The target is a DUF1499 domain-containing protein from Maricaulaceae.

Target sequence: MADGEIFPIDFSALTPPRQPRWFLALPEGFESSATPHIRTASVPGEPADLLARFRAIALDAPRTRLRCEAGLQIELEQKSAVFGFTDRITVEAITVQPGHCALAVYSRALLGYYDFGVNRKRVTAWLDACQAAGSAK

Starting minibinder sequence: MTLPELRYDYSQAATYIRLRRRRGLRVTARTDRAFRRASRAHGRLLRVAYGREPDPEREARRAREHLRAMVALRRALRVDEEVTAAEAAQ

All structures and outcomes here are computed, and none has been measured in an experiment.

## Step 1: positions 13 and 73

What happens when binder helices 1 and 3 take the swaps p.Ala13Val + p.Leu73Asp?

Prediction: The variant scores far below the starting design. Originally both residues rest against target Phe83, and Ala13 also meets target Phe85. No reliable binding pose emerges after the swaps. A charged aspartate beside an aromatic ring is the likelier problem, since burying a carboxylate is costly, but neither swap is tested alone.

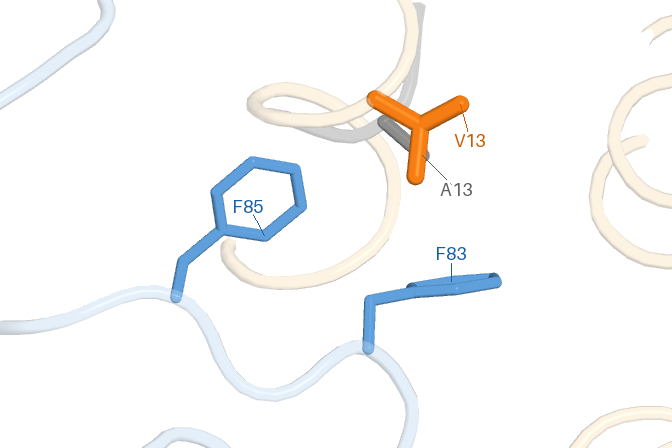
The p.Ala13Val swap beside target Phe83 and Phe85, with the old side chain gray, the new one orange and target residues blue. Here and below, any dashes link polar atoms that lie close in one sampled model; the text goes by what most predictions agree on, which may be fewer bonds.

## Step 2: position 50

Does removing a hydroxyl from binder helix 2, with p.Tyr50Phe, matter?

Prediction: The calculation finds little difference, and the starting design stays. Neither ring makes lasting contact with the target, so the hydroxyl appears to have no interface role to lose.

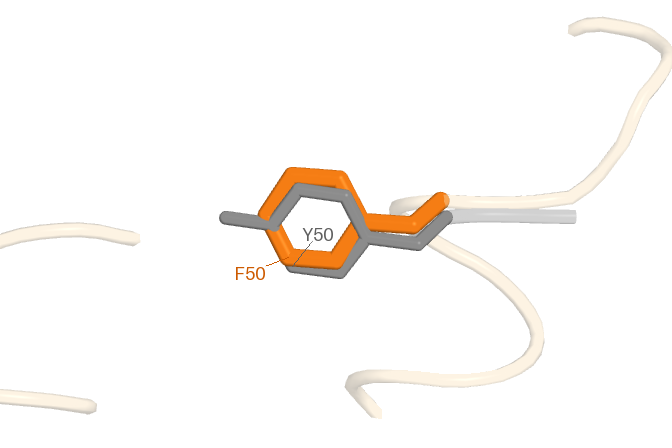
The p.Tyr50Phe swap, with no target residue near enough to draw.

## Step 3: positions 7 and 10

How does the binder fare with p.Arg7Gln + p.Tyr10Phe, both in helix 1?

Prediction: It comes out about level, and neither swap is kept. Gln7 leans on target Phe116 as the arginine does, which suggests that this contact needs no positive charge. Position 10 has no stable partner on the target with either ring.

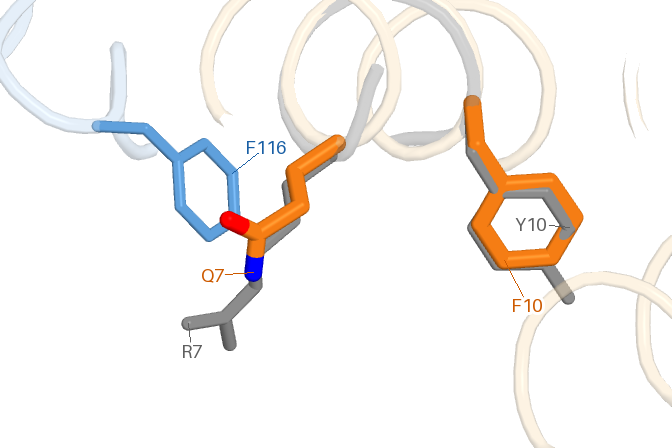
The swaps p.Arg7Gln + p.Tyr10Phe, shown with target Phe116.

## Step 4: position 4

What does p.Pro4Val do near the beginning of binder helix 1?

Prediction: Predicted affinity hardly moves, so the proline stays. Pro4 sits against target Phe116, whereas valine only grazes Phe116 and Val118. Binder Tyr8 picks up a contact with Phe116, perhaps making up for the looser fit.

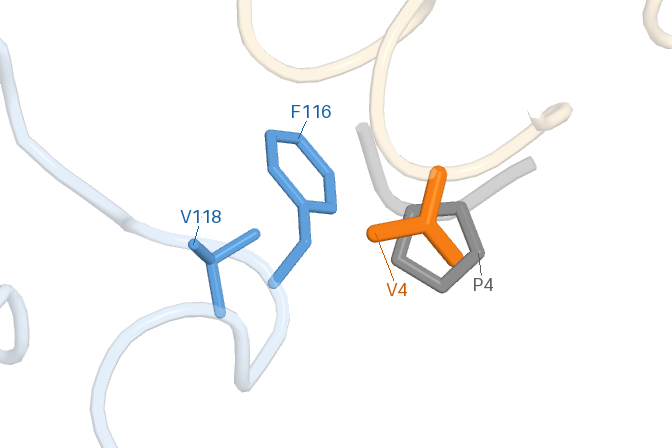
The p.Pro4Val swap beside target Phe116 and Val118.

## Step 5: positions 16 and 67

Where does p.Tyr16Leu + p.Leu67Gln, in helices 1 and 3, leave the binder?

Prediction: It comes out behind the starting design. Leu16 still meets target Phe85, Gln67 makes fuller contact with target Val82 than the leucine does, and binder Met1 reaches target Ala81. These contacts do not explain the loss. Leucine may be a poorer partner for Phe85 than an aromatic ring, or polar glutamine may suit its surroundings less well.

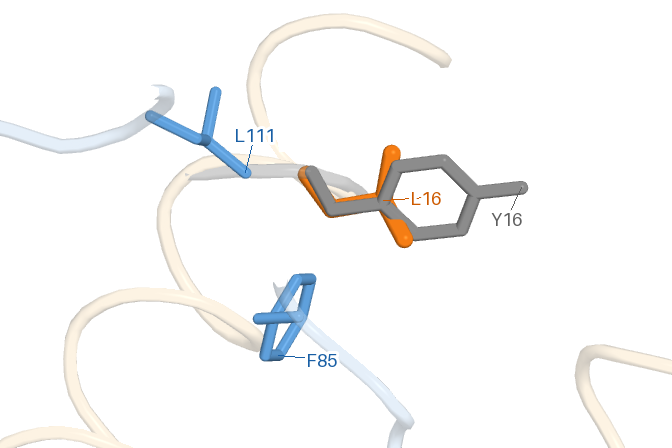
The p.Tyr16Leu swap with target Phe85 and Leu111.

## Step 6: position 79

What follows from p.Val79Pro in binder helix 3?

Prediction: The calculation disfavors it, and it is dropped. Neither residue holds a contact with the target, yet the interface shifts. Binder Ala13 loses target Phe85, while binder Ala85, Ala88 and Ala89 meet target Thr86, Leu111 and Leu110, respectively. Proline lacks the backbone NH that a helix uses for hydrogen bonding, so a distortion of helix 3 may be responsible.

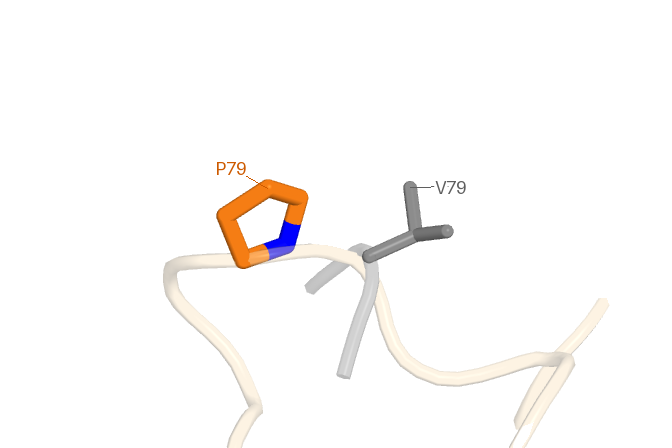
The p.Val79Pro swap, with the old binder laid onto the new pose and no target residue close enough to draw.

## Step 7: position 8

What comes of trading a ring for a flexible chain in binder helix 1, with p.Tyr8Met?

Prediction: Predicted affinity rises, and this becomes the best design so far. Tyr8 hydrogen-bonds to target Asp87 and lies against Asp87, Ala109, Asp115 and Val118. Methionine gives up the hydrogen bond but keeps the packing with Asp115 and Val118. The contacts alone do not account for the gain, though a slender, flexible chain may fit here more easily than a rigid ring.

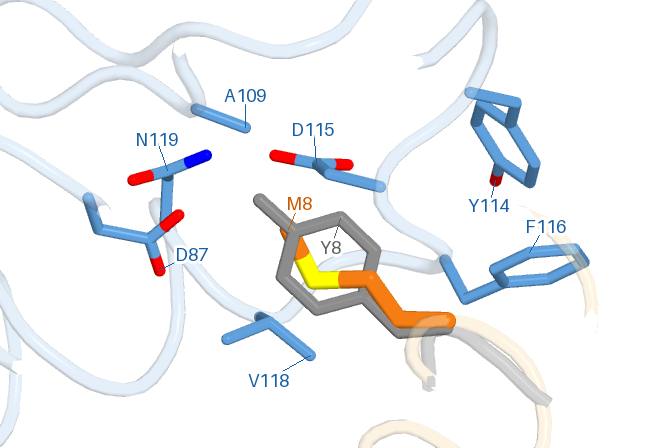
The p.Tyr8Met swap among target residues including Asp87, Ala109, Asp115 and Val118.

## Step 8: positions 13 and 71

How do two larger aliphatic side chains, p.Ala13Ile + p.Val71Leu, affect the Met8 binder?

Prediction: The pair comes out ahead, and both swaps are carried forward. Ile13 keeps the alanine's partners, target Phe83 and Phe85, and offers them more nonpolar surface. Leu71 only brushes target Val82, where valine sits more firmly.

Elsewhere, binder Asp9 and Met70 settle against Val82, Asp9 gains a hydrogen bond to its backbone, and binder Leu77 leaves Phe83. Better filling by Ile13 is a plausible reason for the gain, but the credit belongs to the pair.

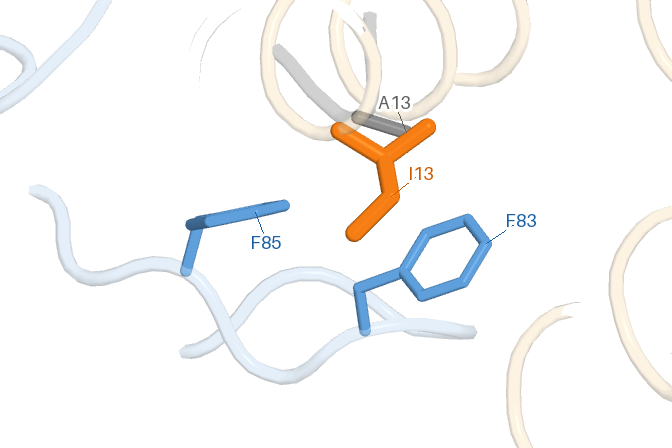
The p.Ala13Ile swap beside target Phe83 and Phe85.

## Step 9: positions 12 and 16

What if binder helix 1 becomes less polar through p.Gln12Ile + p.Tyr16Phe?

Prediction: The result is a large predicted loss, and both swaps are discarded. Ile12 still touches target Phe85 and Leu111 but cannot make the glutamine's hydrogen bond to the Leu111 backbone. Phe16 loses the tyrosine's hold on Phe85. Binder Thr15 also parts from Leu111, and binder Asp9 trades packing on target Val82 for Phe85. The polar groups may help to seat the helix, though their separate contributions are unknown.

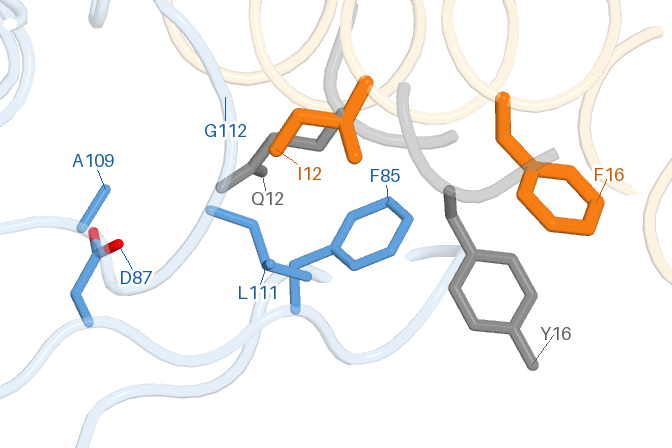
The swaps p.Gln12Ile + p.Tyr16Phe near target residues including Phe85, Leu111 and Gly112.

## Step 10: position 7

What does p.Arg7Gln do by itself in the best design so far?

Prediction: The variant scores about the same, and Arg7 remains. Both side chains lie against target Phe116. As in step 3, the charge seems dispensable, perhaps because the carbon stem of either residue can supply the contact.

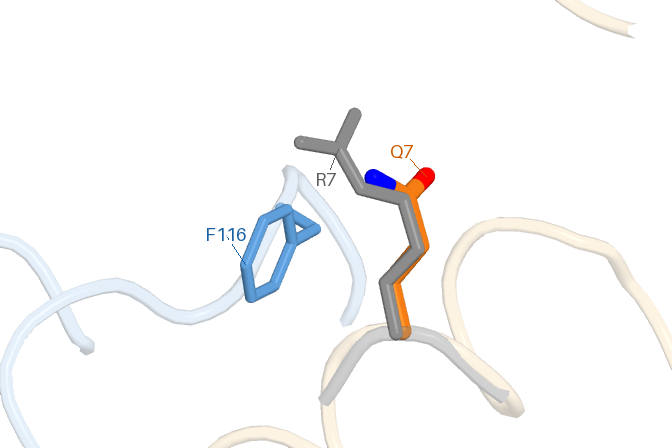
The p.Arg7Gln swap next to target Phe116.

## Step 11: positions 9 and 78

How does the binder respond to p.Asp9Tyr + p.Arg78Ile in helices 1 and 3?

Prediction: It falls far behind in the calculation and is set aside. Asp9 hydrogen-bonds to target Ser80 and to the backbone of Val82 and Phe83, while Arg78 has no lasting target contact. The variant cannot be placed on the target with confidence. A small carboxylate can gather several hydrogen bonds from a loop in a way that bulky tyrosine cannot, making position 9 the stronger suspect.

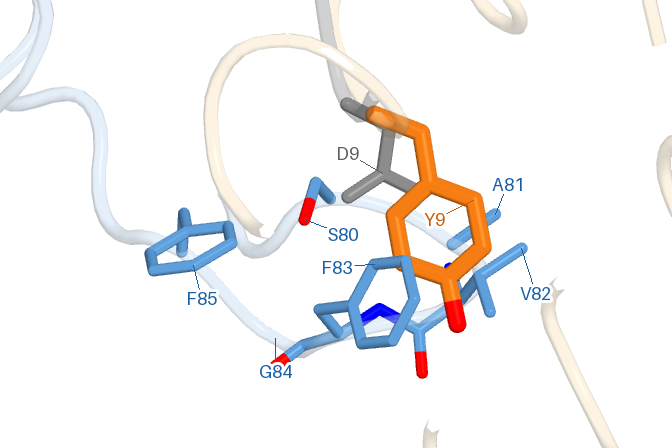
The p.Asp9Tyr swap laid onto the earlier design's pose, beside target Ser80 through Phe85.

## Step 12: positions 5 and 9

What is the effect of replacing two acids in binder helix 1, with p.Glu5Ile + p.Asp9Ile?

Prediction: Predicted affinity falls steeply, so the acids stay. Glu5 only skims target Val118, and Ile5 has no stable contact. Ile9 touches target Phe83 but forms none of the aspartate's hydrogen bonds. Binder Tyr16 gains target Leu111, while binder Ser11, Met70 and Leu73 lose target Phe116, Val82 and Phe83, respectively. This fits the idea that Asp9 anchors the loop for other residues to pack against.

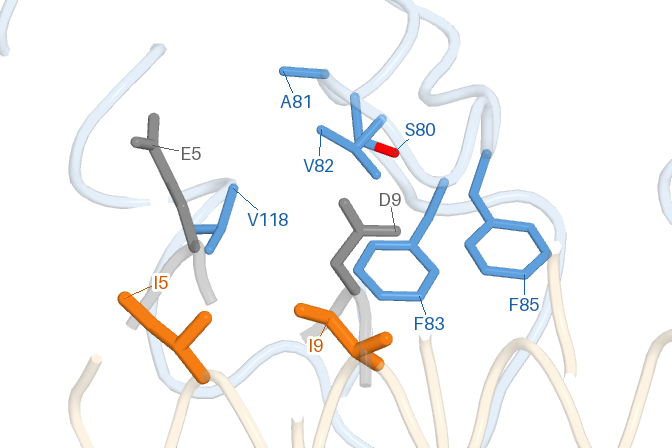
The swaps p.Glu5Ile + p.Asp9Ile with target residues including Ser80, Val82, Phe83 and Val118.

## Step 13: position 7

Does a branched hydrophobic residue, introduced by p.Arg7Ile, change anything for the binder?

Prediction: There is no clear gain or loss, and the swap is not adopted. Isoleucine takes over the contact with target Phe116. Binder Glu5 moves against target Val118 and binder Asp9 adds a hydrogen bond to the target Ala81 backbone, with no evident benefit. Position 7 thus appears to accept charged, polar and nonpolar side chains.

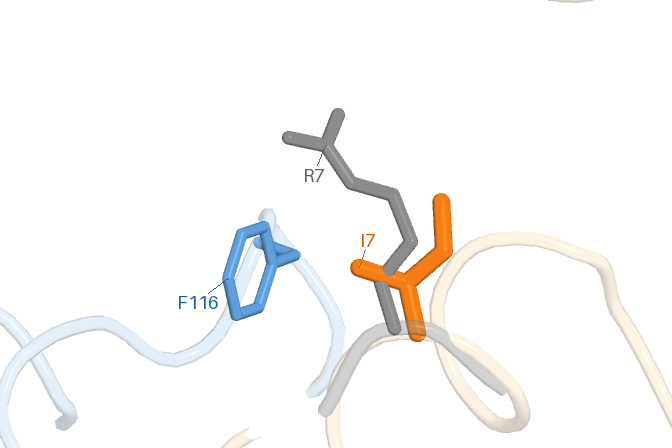
The p.Arg7Ile swap beside target Phe116.

## Step 14: positions 8 and 10

What does the calculation make of p.Met8Lys + p.Tyr10Phe in binder helix 1?

Prediction: It favors the pair, which gives a new best design so far. In the preceding design's model, Met8 lies against target Ala109, Asp115 and Val118. Lysine keeps Asp115 and Val118 and adds a salt bridge to target Asp87, and binder Asp9 now also packs against target Ser80.

Position 10 remains without a target partner, and the same swap was part of a neutral pair in step 3. Lysine is therefore the likelier source of the gain, combining a flexible stem with a charge that complements Asp87.

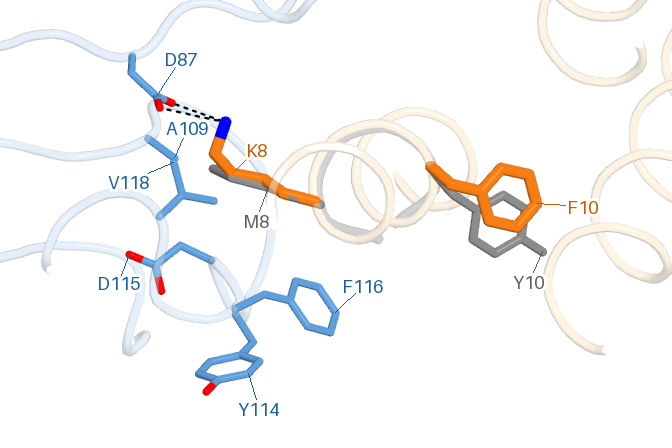
The swaps p.Met8Lys + p.Tyr10Phe with target residues including Asp87, Ala109, Asp115 and Val118.

## Step 15: positions 4 and 13

Where does the binder end up with p.Pro4Leu + p.Ile13Tyr in helix 1?

Prediction: It scores far below the best design so far, and neither swap survives. The binder adopts a different pose. Position 4 loses target Phe116, and position 13 leaves target Phe83 and Phe85 for target Ala70. Tyrosine may be too large for the space that alanine and isoleucine both fit, although Leu4 could contribute.

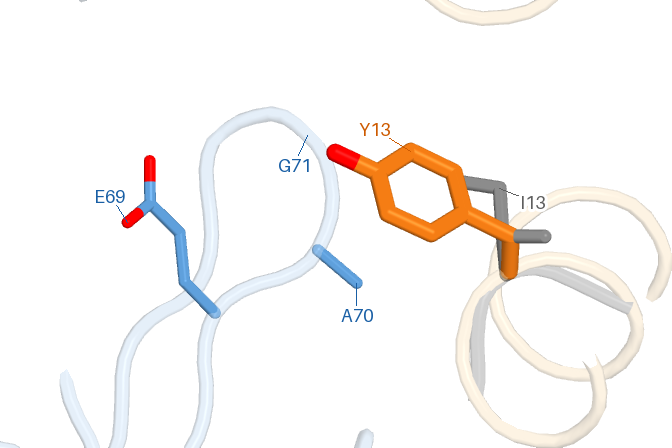
The p.Ile13Tyr swap with the old binder laid onto the new pose, near target Glu69, Ala70 and Gly71.

## Step 16: positions 4 and 9

How does binder helix 1 take to p.Pro4Glu + p.Asp9Phe?

Prediction: The calculation strongly disfavors the pair, which is dropped. Pro4 rests on target Phe116, and Asp9 hydrogen-bonds to target Ser80 and the backbone of Ala81, Val82 and Phe83. With the swaps, no dependable pose is found. Phenylalanine cannot supply those bonds, in keeping with steps 11 and 12, and glutamate may also be a poor neighbor for Phe116.

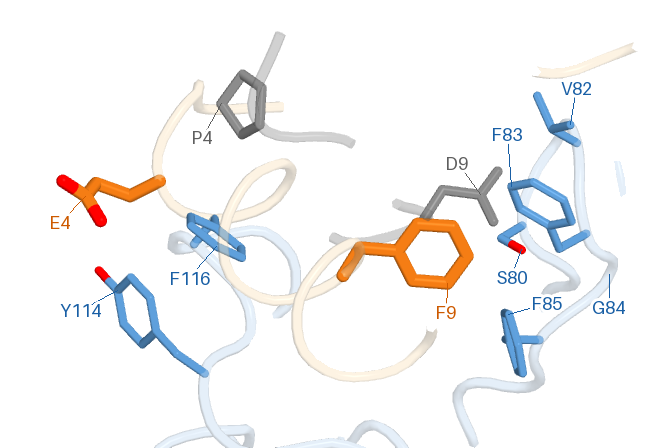
The swaps p.Pro4Glu + p.Asp9Phe laid onto the earlier design's pose, with target residues including Ser80, Val82, Phe83 and Phe116.

## Step 17: positions 8 and 12

What results from p.Lys8Pro + p.Gln12Asp, a turn apart on binder helix 1?

Prediction: The predicted loss is large, and the best design so far stands. Lys8 pairs with target Asp87, while Gln12 touches target Phe85 and hydrogen-bonds to the Leu111 backbone. The variant's placement is too uncertain to read new contacts from. Proline removes the positive charge and may bend the helix, and aspartate is shorter than glutamine and lacks its hydrogen-bond donor. Either could be enough.

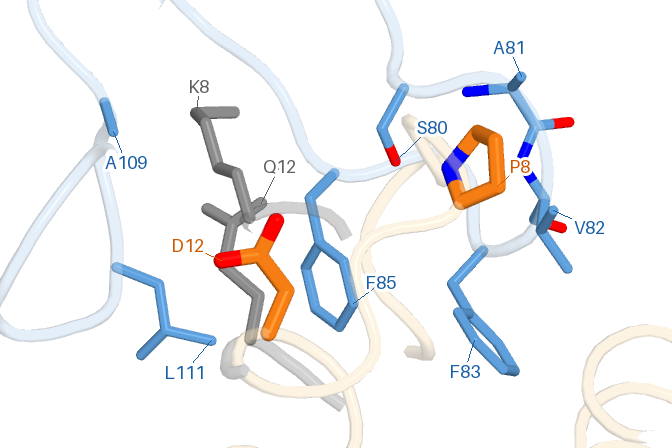
The swaps p.Lys8Pro + p.Gln12Asp laid onto the earlier design's pose, with target residues including Phe85, Ala109 and Leu111.

## Step 18: positions 8 and 70

How does p.Lys8Arg + p.Met70Lys, in binder helices 1 and 3, compare?

Prediction: It comes out behind and is not kept. Arg8 preserves the salt bridge to target Asp87 and the packing on Asp115 and Val118. It adds target Phe116 but comes close to the like charge of target Arg122. Lys70 only grazes target Val82 and Phe83, which methionine packs against.

Binder Leu71 and Leu77 gain contact with Val82 and Phe83, respectively, but binder Asp9 loses its hydrogen bonds to target Ser80 and the Val82 backbone. Charge repulsion and a loosened grip on the loop could both contribute.

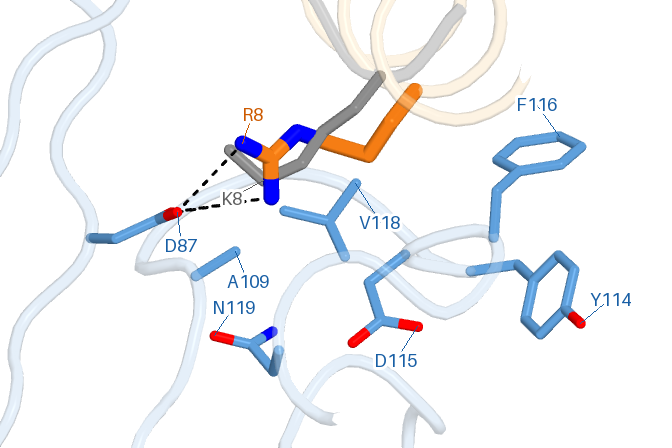
The p.Lys8Arg swap among target residues including Asp87, Asp115, Phe116 and Val118.

## What this target wants

The best design overall comes from step 14 and carries p.Tyr8Lys + p.Tyr10Phe + p.Ala13Ile + p.Val71Leu relative to the start. Its predicted affinity is far above the starting design's, and its interface is modelled with confidence.

Final sequence: MTLPELRKDFSQIATYIRLRRRRGLRVTARTDRAFRRASRAHGRLLRVAYGREPDPEREARRAREHLRAMLALRRALRVDEEVTAAEAAQ

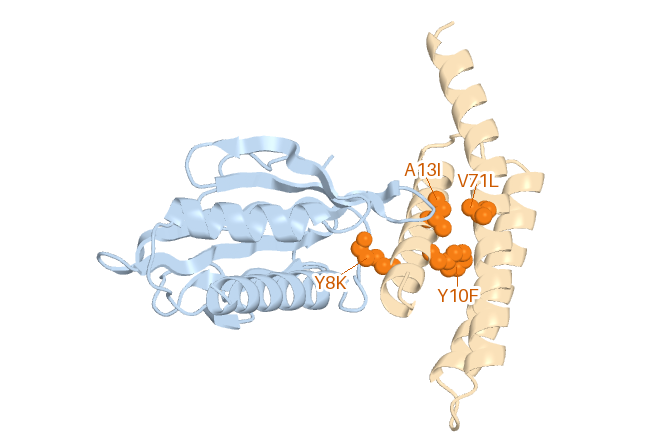
The whole final complex, with the target pale blue, the binder pale orange and the side chains that differ from the start as orange spheres.

The predictions favor a binder whose helix 1 carries most of the interface. Position 8 does best with a flexible, positive lysine that reaches target Asp87. Position 9 suits a small aspartate that hydrogen-bonds to target Ser80 and the adjoining loop backbone, and position 12 a glutamine that bonds to the target Leu111 backbone.

Around these polar anchors, the models favor nonpolar packing. Binder Ile13 meets target Phe83 and Phe85, binder Tyr16 covers Phe85, and binder Met70 and Leu73 close on Phe83 from helix 3. Binder positions 7 and 50 tolerate the swaps tried, as does position 4 with valine.

The calculations argue against hydrophobic or aromatic residues at binder position 9, tyrosine at 13, losing Gln12 or Tyr16, charges at 70 or 73, and proline at 8 or 79. Apart from proline at 79, these warnings rest on paired swaps, so the blame on any single residue is an inference.